A binder for this site on a HutD family protein from Acetobacter faces a mixed surface. It must cover leucines, alanines and a cysteine on exposed strands while accommodating lysines and an aspartate in the neighbouring loops.

Target sequence: MWQRQCLSEIRAQPWRNGQGVTRLIAEETTSGAGLQWRLSVADILNDAPFSRFRGWWRYFAILSQGEVALSAKDKSWCHLIKNKNSPIEFSGDEDVLSACSAGGVQALNLMIKDEKDNVKKIDFSFFDKQFSFSGKNKGTQRVFIFPSVGRWVLSRNDSSDMRLLPGEVWNCVVSDNSENILIPQEKESSLFRIIL

Starting binder, a nanobody: QVQLQESGGGLVQPGGSLRLSCAASGSILRILFMGWYRQAPGKQREQVATIFIGSVTDYADSVKGRFTISRDNAKNTVYLQMNSLKPEDTAVYYCNAGYPRSRYKMSESWGQGTQVTVSS

Structure prediction before any mutation:
Amino acid sequence: MWQRQCLSEIRAQPWRNGQGVTRLIAEETTSGAGLQWRLSVADILNDAPFSRFRGWWRYFAILSQGEVALSAKDKSWCHLIKNKNSPIEFSGDEDVLSACSAGGVQALNLMIKDEKDNVKKIDFSFFDKQFSFSGKNKGTQRVFIFPSVGRWVLSRNDSSDMRLLPGEVWNCVVSDNSENILIPQEKESSLFRIIL
Amino acid sequence: QVQLQESGGGLVQPGGSLRLSCAASGSILRILFMGWYRQAPGKQREQVATIFIGSVTDYADSVKGRFTISRDNAKNTVYLQMNSLKPEDTAVYYCNAGYPRSRYKMSESWGQGTQVTVSS
Repeated sequence: MWQRQCLSEIRAQPWRNGQGVTRLIAEETTSGAGLQWRLSVADILNDAPFSRFRGWWRYFAILSQGEVALSAKDKSWCHLIKNKNSPIEFSGDEDVLSACSAGGVQALNLMIKDEKDNVKKIDFSFFDKQFSFSGKNKGTQRVFIFPSVGRWVLSRNDSSDMRLLPGEVWNCVVSDNSENILIPQEKESSLFRIIL
Repeated sequence: QVQLQESGGGLVQPGGSLRLSCAASGSILRILFMGWYRQAPGKQREQVATIFIGSVTDYADSVKGRFTISRDNAKNTVYLQMNSLKPEDTAVYYCNAGYPRSRYKMSESWGQGTQVTVSS
């Protein structure tokens, strides 16, 4: 069963430096092994360095209007990112600096325990067109959907259509064969899907 | 393209001070870092100080505590305050800036250099 949350209703934790807030969306801890992944949304209000998280792999995307320039402090790479771009990924061991457009941006962050020897990659995907997915032959999957631009409809055979809007997160545990069809309602539409 | 104009070099006695300035101009979308390198005769160019977006700074060990880099974001200008100057600080000082050229690529620009000479 798909569940909806408004991001604005999730408790915001201010950063110590006052340059933003973070909302924890979800996380998973494994008994005996500790935290495995953490999904959060941050309001980045000003230029700031990212915190380092040694031993973690990070995914980063923009949900709001505006743009962010990310750069490695060692000058080896940079990215210019808007809410119509695929997520980028980088090591949590890197020193990364961010510069955001005036008025700030809202960013989607996923951290995964770094997977050196025997780890499957998660699926963090960007869509700007209709797509579908199911749990067929995939076992149980935890799925998060973040509409970033435009309205979307989630359609299933056995239920009423659901309207998905920017500023929301939708989540479900998907294990059945039923198709989940995501249909954009505007020409300029985008959405992020995370399967963990 | 970004152009860099340095100023503030000159001759100074050991223990003295100088302040270098570097102003960036041109088609500037976003400057990710600005900084200073130096090259003494017969030596390779070496990093002196860099200031990144978010006011994060990085200094060569040889200048820590003596040099301070700062940035005026409104003017796209970087400054290097050089105190307690030593003869080994004698070099041509080059300004450097990095900025996005495209979504995934960064470009760097370099100034023409300004001479700093520390001698009695």

All structures and outcomes here are computed, and none has been checked by experiment. Residues are numbered sequentially along each chain, without an antibody numbering scheme. Every edit is to the binder, and each trial is compared with the parent, the best design so far.

Is Ile53Tyr worth making? Probably not; binding is predicted to fall. In the parent, Ile53 of CDR2 rests against target Leu97, Ser98 and Ala99. The tyrosine variant has no reliable placement, perhaps because a long ring with a polar tip fits poorly where a compact hydrocarbon sat.

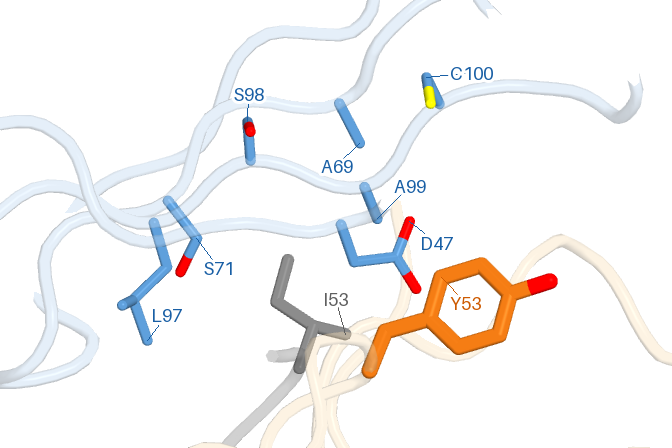
Ile53Tyr near target Leu97, Ser98 and Ala99, with the old side chain gray, the new one orange and target residues blue. Only one of the repeated predictions is pictured each time, with dashes for its possible hydrogen bonds; only those that persist from model to model count as bonds in the text.

True or false: the variant with Phe33Asn and Phe52Lys binds about as well as the parent? False; it is predicted to bind worse. Both rings lie against target Lys75, and Phe52 also meets Lys73 and Leu97. The variant finds no convincing pose. Losing aromatic cover and adding positive charge near lysines could both contribute.

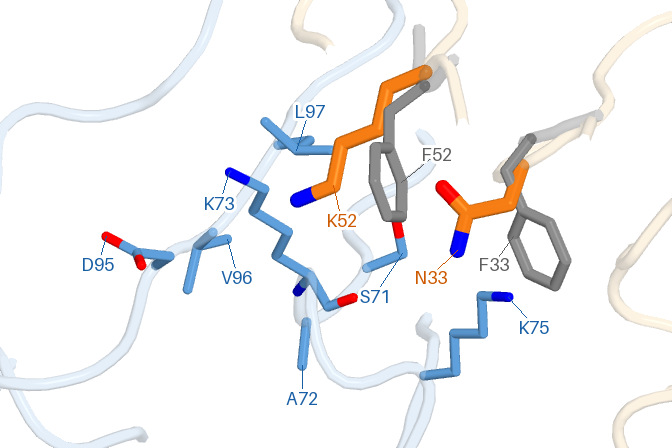
Phe33Asn and Phe52Lys overlaid on the parent's pose, near target Lys73, Lys75 and Leu97.

Does pairing Leu29Asp with Gly54Leu improve binding, or is it a liability? It is a predicted liability. Leu29 in CDR1 only grazes target Leu80, and Gly54 in CDR2 grazes target Asp47 and Ala48. Such light contacts do little to explain why the variant's position becomes uncertain.

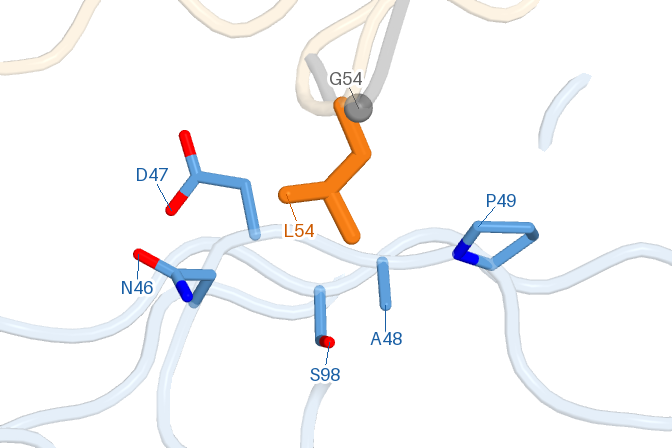
Gly54Leu overlaid on the parent's pose, near target Asp47 and Ala48.

What happens when the binder carries Leu32Pro and Asn96Gly? Binding probably deteriorates in the model. Leu32 in CDR1 touches target Cys78, while Asn96 at the base of CDR3 brushes target Lys75. No dependable pose emerges, and since proline restricts the backbone and glycine loosens it, either might reshape a loop.

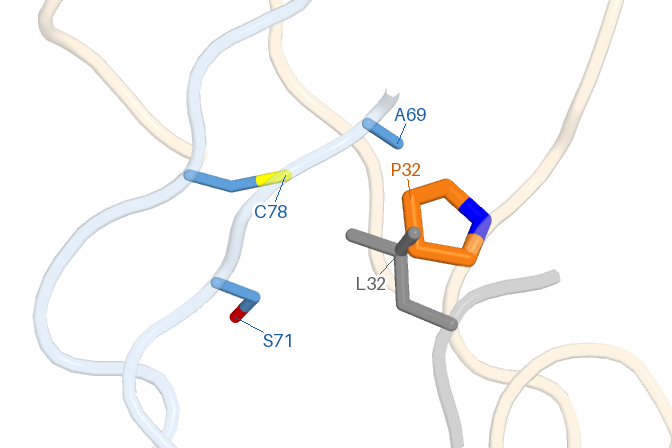
Leu32Pro near target Ala69, Ser71 and Cys78.

Are Phe52Leu and Pro100Gln worth making together? Probably not; weaker binding is expected. The pair removes the ring beside target Lys73, Lys75 and Leu97, and the CDR3 proline against target Leu80. The variant cannot be placed reliably, and neither edit can be blamed alone.

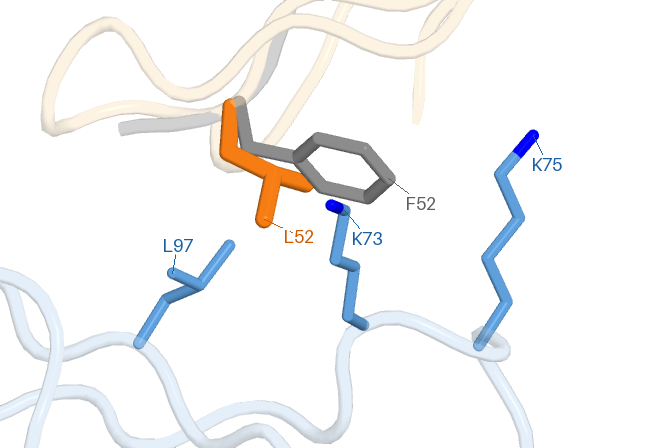
Phe52Leu overlaid on the parent's pose, near target Lys73, Lys75 and Leu97.

A variant with Phe52Asp and Ile53His matches the parent: true or false? False; computed binding is worse. Both original side chains cover target Leu97, and their polar replacements yield no trustworthy pose. Any attraction between aspartate and the target's lysines seems insufficient to compensate.

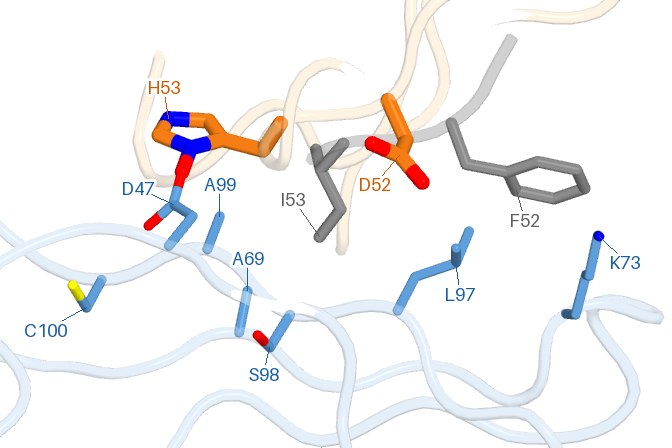
Phe52Asp and Ile53His near target Lys73, Leu97 and Ala99.

Do Leu32Phe and Tyr104Ile help binding or hinder it? They help greatly in the prediction, and the variant becomes the parent. Where Leu32 meets only target Cys78, Phe32 spans Ala69, Ser71, Cys78 and Leu80. Ile104 in CDR3 keeps the tyrosine's contact with target His79.

Binder Arg30 shifts from target Ala99 to Ala69 and Leu80, and binder Ile53 also reaches Ala69, while binder Val56 and Met106 lose target Pro49 and Lys75, respectively. The ring's wider coverage is a plausible cause of the gain, though the edits are not separated.

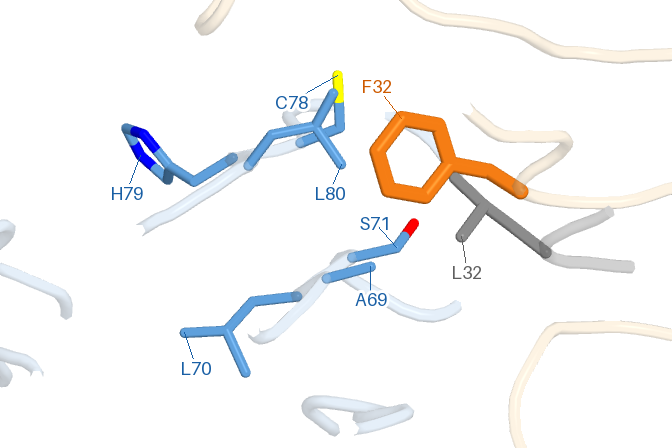
Leu32Phe near target Ala69, Ser71, Cys78 and Leu80.

What becomes of binding with Phe33Pro? It is predicted to deteriorate sharply. Phe33 in CDR1 lies against target Lys75, and with proline the pose is uncertain. The cause may be the missing ring, a constrained backbone next to binder Phe32, or both.

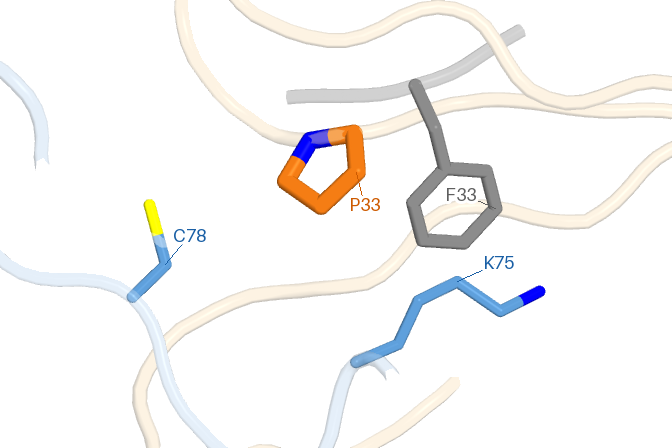
Phe33Pro near target Lys75 and Cys78.

Is Phe32His worthwhile? Probably not; a large fall in binding is predicted. Phenylalanine covers target Ala69, Ser71, Cys78 and Leu80, whereas histidine gives no credible arrangement. This patch appears to prefer a nonpolar ring to a smaller, polar one.

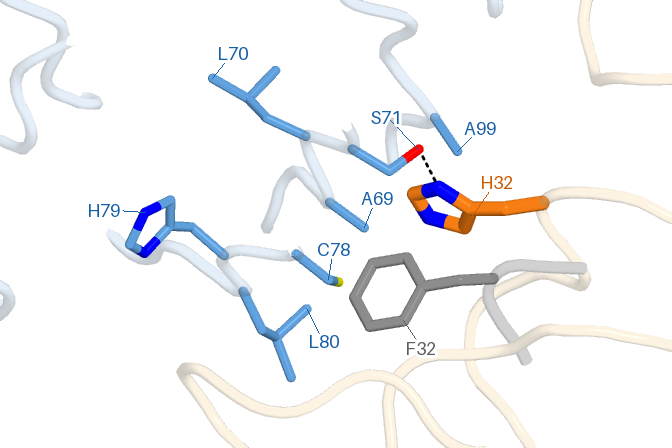
Phe32His near target Ala69, Ser71, Cys78 and Leu80.

True or false: Arg30Glu with Gly54Ile leaves binding about level? False; modelled binding is far worse. Arg30 in CDR1 forms a salt bridge with target Glu67 and leans on Ala69 and Leu80, while Gly54 skims target Asp47, Ser98 and Ala99. The variant has no clear pose. Repulsion from Glu67 and crowding at binder position 54 are both possible.

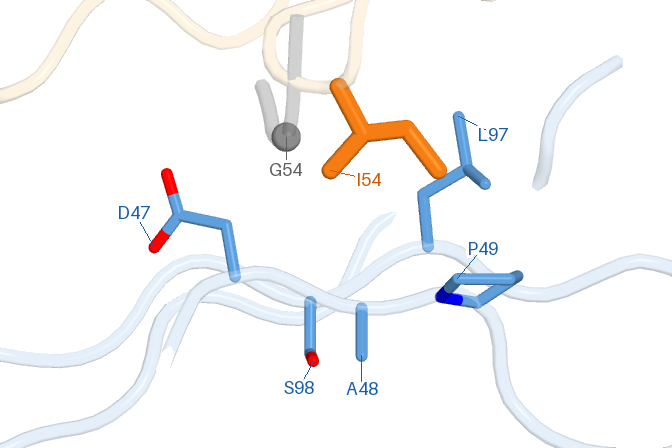
Gly54Ile near target Asp47 and Ser98.

Is Gly54Arg with Arg103Ile an improvement or a liability? It is a severe predicted liability. Unlike glycine, Arg54 makes a salt bridge with target Asp47 and hydrogen bonds to Asn46 and the Cys100 backbone, but the binder sits differently. In CDR3, Ile103 merely brushes target Leu80 and Lys82, losing the arginine's hydrogen bonds to the Leu80 backbone and its contact with Asn85. Attractive new bonds need not mean a better interface.

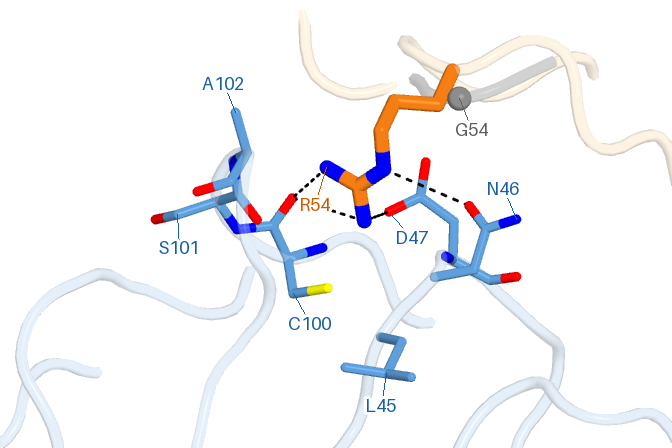
Gly54Arg near target Asn46, Asp47 and Cys100, with the old binder overlaid on the new pose.

How does binding respond to Ile104His? It is expected to improve, and this edit is carried forward. Isoleucine simply rests on target His79. Histidine keeps that contact and adds a hydrogen bond to it, which may account for the gain.

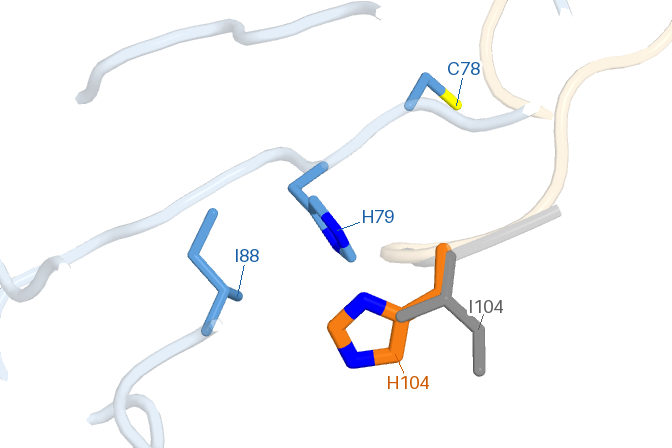
Ile104His beside target His79.

Is it worth combining Arg30Asn and Gly54Asn? Probably not; binding is predicted to drop steeply. Arg30 lies along target Ala69 and Leu80, and Gly54 sits lightly by target Asp47 and Ser98. No reliable pose results. Asparagine may be too short at the first position or too large at the second.

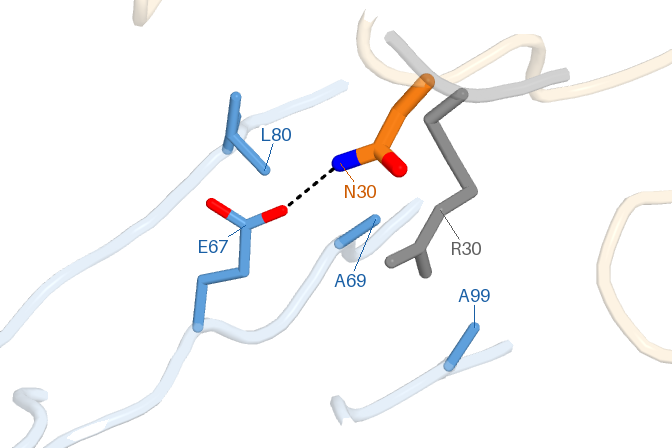
Arg30Asn near target Glu67, Ala69 and Leu80.

The variant with Gly54Gln and Val56Leu binds like the parent: true or false? False; it is computed to bind far worse. Val56 in CDR2 touches target Leu97, close to where Gly54 skims Asp47 and Ser98. Both edits add bulk, which could explain the uncertain placement.

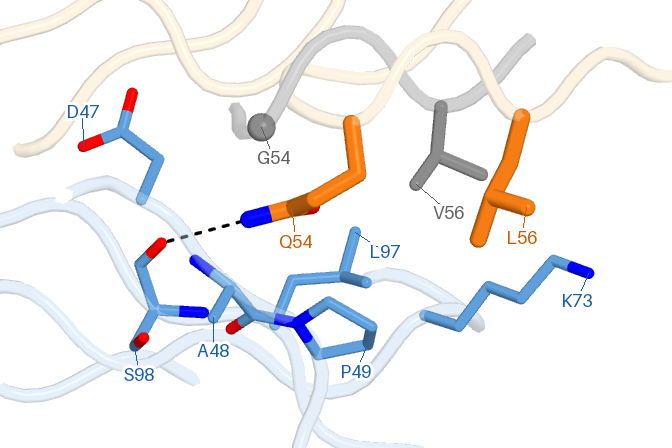
Gly54Gln and Val56Leu near target Asp47, Leu97 and Ser98.

Do Phe33Asp and Gly54Asp strengthen binding or weaken it? They weaken it greatly in the model, leaving no convincing pose. One aspartate replaces the ring on target Lys75, and the other brings like charge toward target Asp47. Either could outweigh any attraction to the lysine.

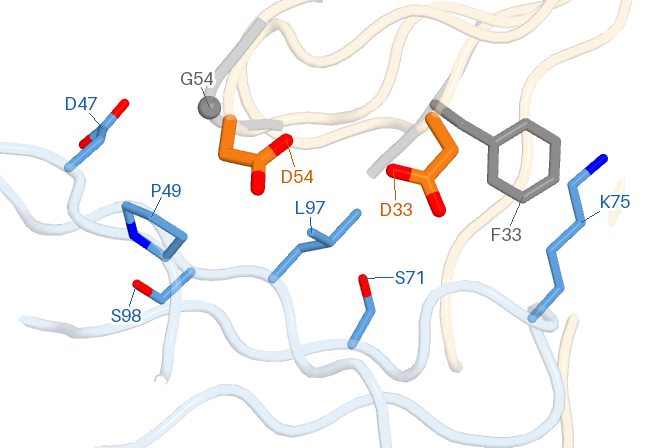
Phe33Asp and Gly54Asp overlaid on the parent's pose, near target Asp47 and Lys75.

What follows from Phe52Ile with Gly54Leu? Predicted binding deteriorates badly, and the pose is unresolved. Isoleucine is nonpolar but lacks the flat face that Phe52 offers target Lys73, Lys75 and Leu97. Leucine adds bulk beside target Asp47 and Ser98, so the cause remains ambiguous.

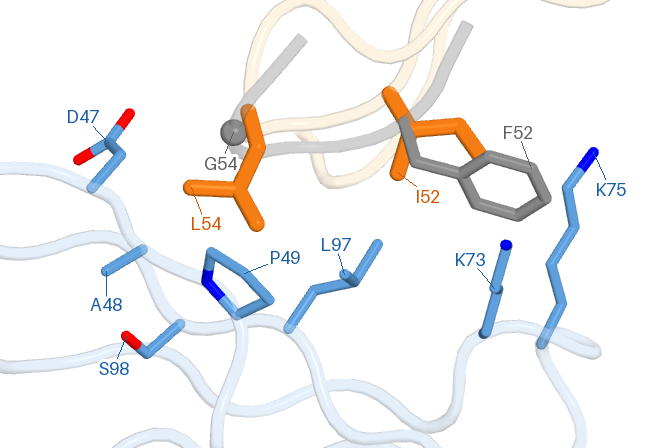
Phe52Ile and Gly54Leu near target Asp47, Lys73, Lys75 and Leu97.

Is Arg103Ile worth making alone? Not for binding; little change is expected, and the parent stays. Arg103 shares a backbone hydrogen bond with target Leu80 and touches Asn85, whereas isoleucine makes no lasting contact. Binder Ile53 and Pro100 also lose target Ala99 and Leu80, respectively. These contacts seem dispensable, which points toward Gly54Arg as the trouble in the earlier pairing, although that parent differed.

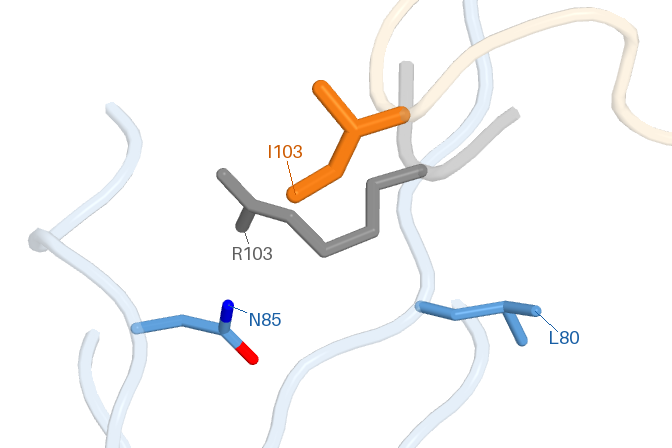
Arg103Ile near target Leu80 and Asn85.

True or false: Pro100Val and the parent bind about equally? False; the variant is predicted to bind better and is kept. Proline presses on target Leu80, while valine only grazes Cys78 and Leu80. Binder Leu29 now settles on Leu80 and binder Met106 regains target Lys75, though binder Ile53 loses target Ala99 and binder Arg103 loses its bond to Leu80 and its contact with Asn85. Valine's own contacts do not explain the gain; a freer CDR3 might.

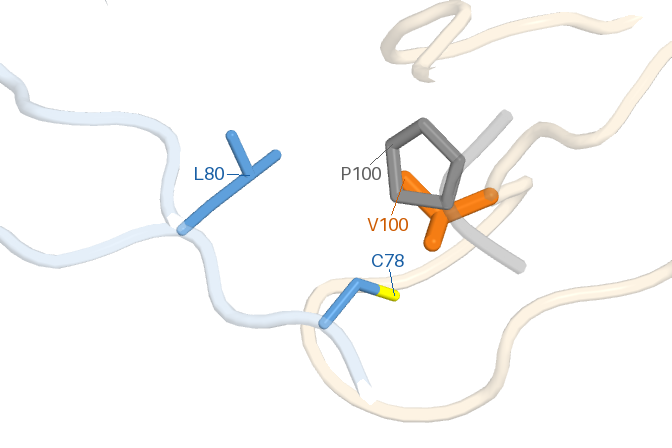
Pro100Val near target Cys78 and Leu80.

The best design carries Leu32Phe, Pro100Val and Tyr104His, the last by way of isoleucine. It has a confidently modelled interface and far better predicted binding than the start.

Final sequence: QVQLQESGGGLVQPGGSLRLSCAASGSILRIFFMGWYRQAPGKQREQVATIFIGSVTDYADSVKGRFTISRDNAKNTVYLQMNSLKPEDTAVYYCNAGYVRSRHKMSESWGQGTQVTVSS

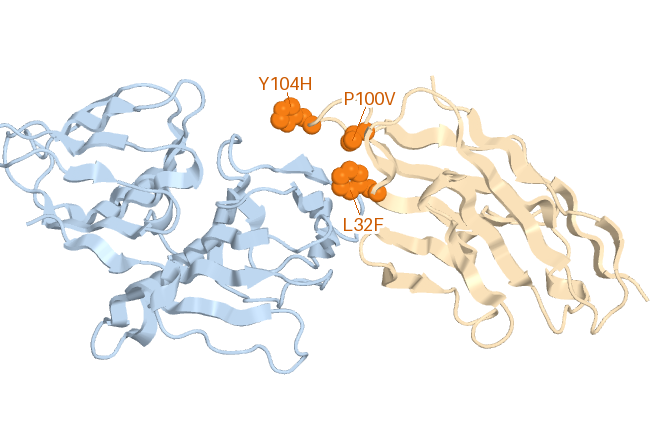
The final complex, with the target pale blue, the binder pale orange and side chains that differ from the start as orange spheres.

For this target, the predictions favor mainly nonpolar cover of the strands. Binder Phe32 spans target Ala69, Leu70, Ser71, Cys78 and Leu80, with binder Leu29 and Arg30 also on Leu80. Compact hydrocarbon side chains, binder Ile53 and Val56, cover target Leu97. Target Lys75 is met by the binder's Phe33 and Phe52 rings, by Met106 and by a hydrogen bond from framework Tyr37.

In CDR3, the predictions favor valine at 100 and histidine at 104, although neither is a firm contact in the final model, and they tolerate isoleucine at 103. They disfavor histidine at binder position 32, proline at 33 and tyrosine at 53. Keeping binder Phe52 and Gly54 also looks prudent: every replacement lowers predicted binding, though each comes with a second edit.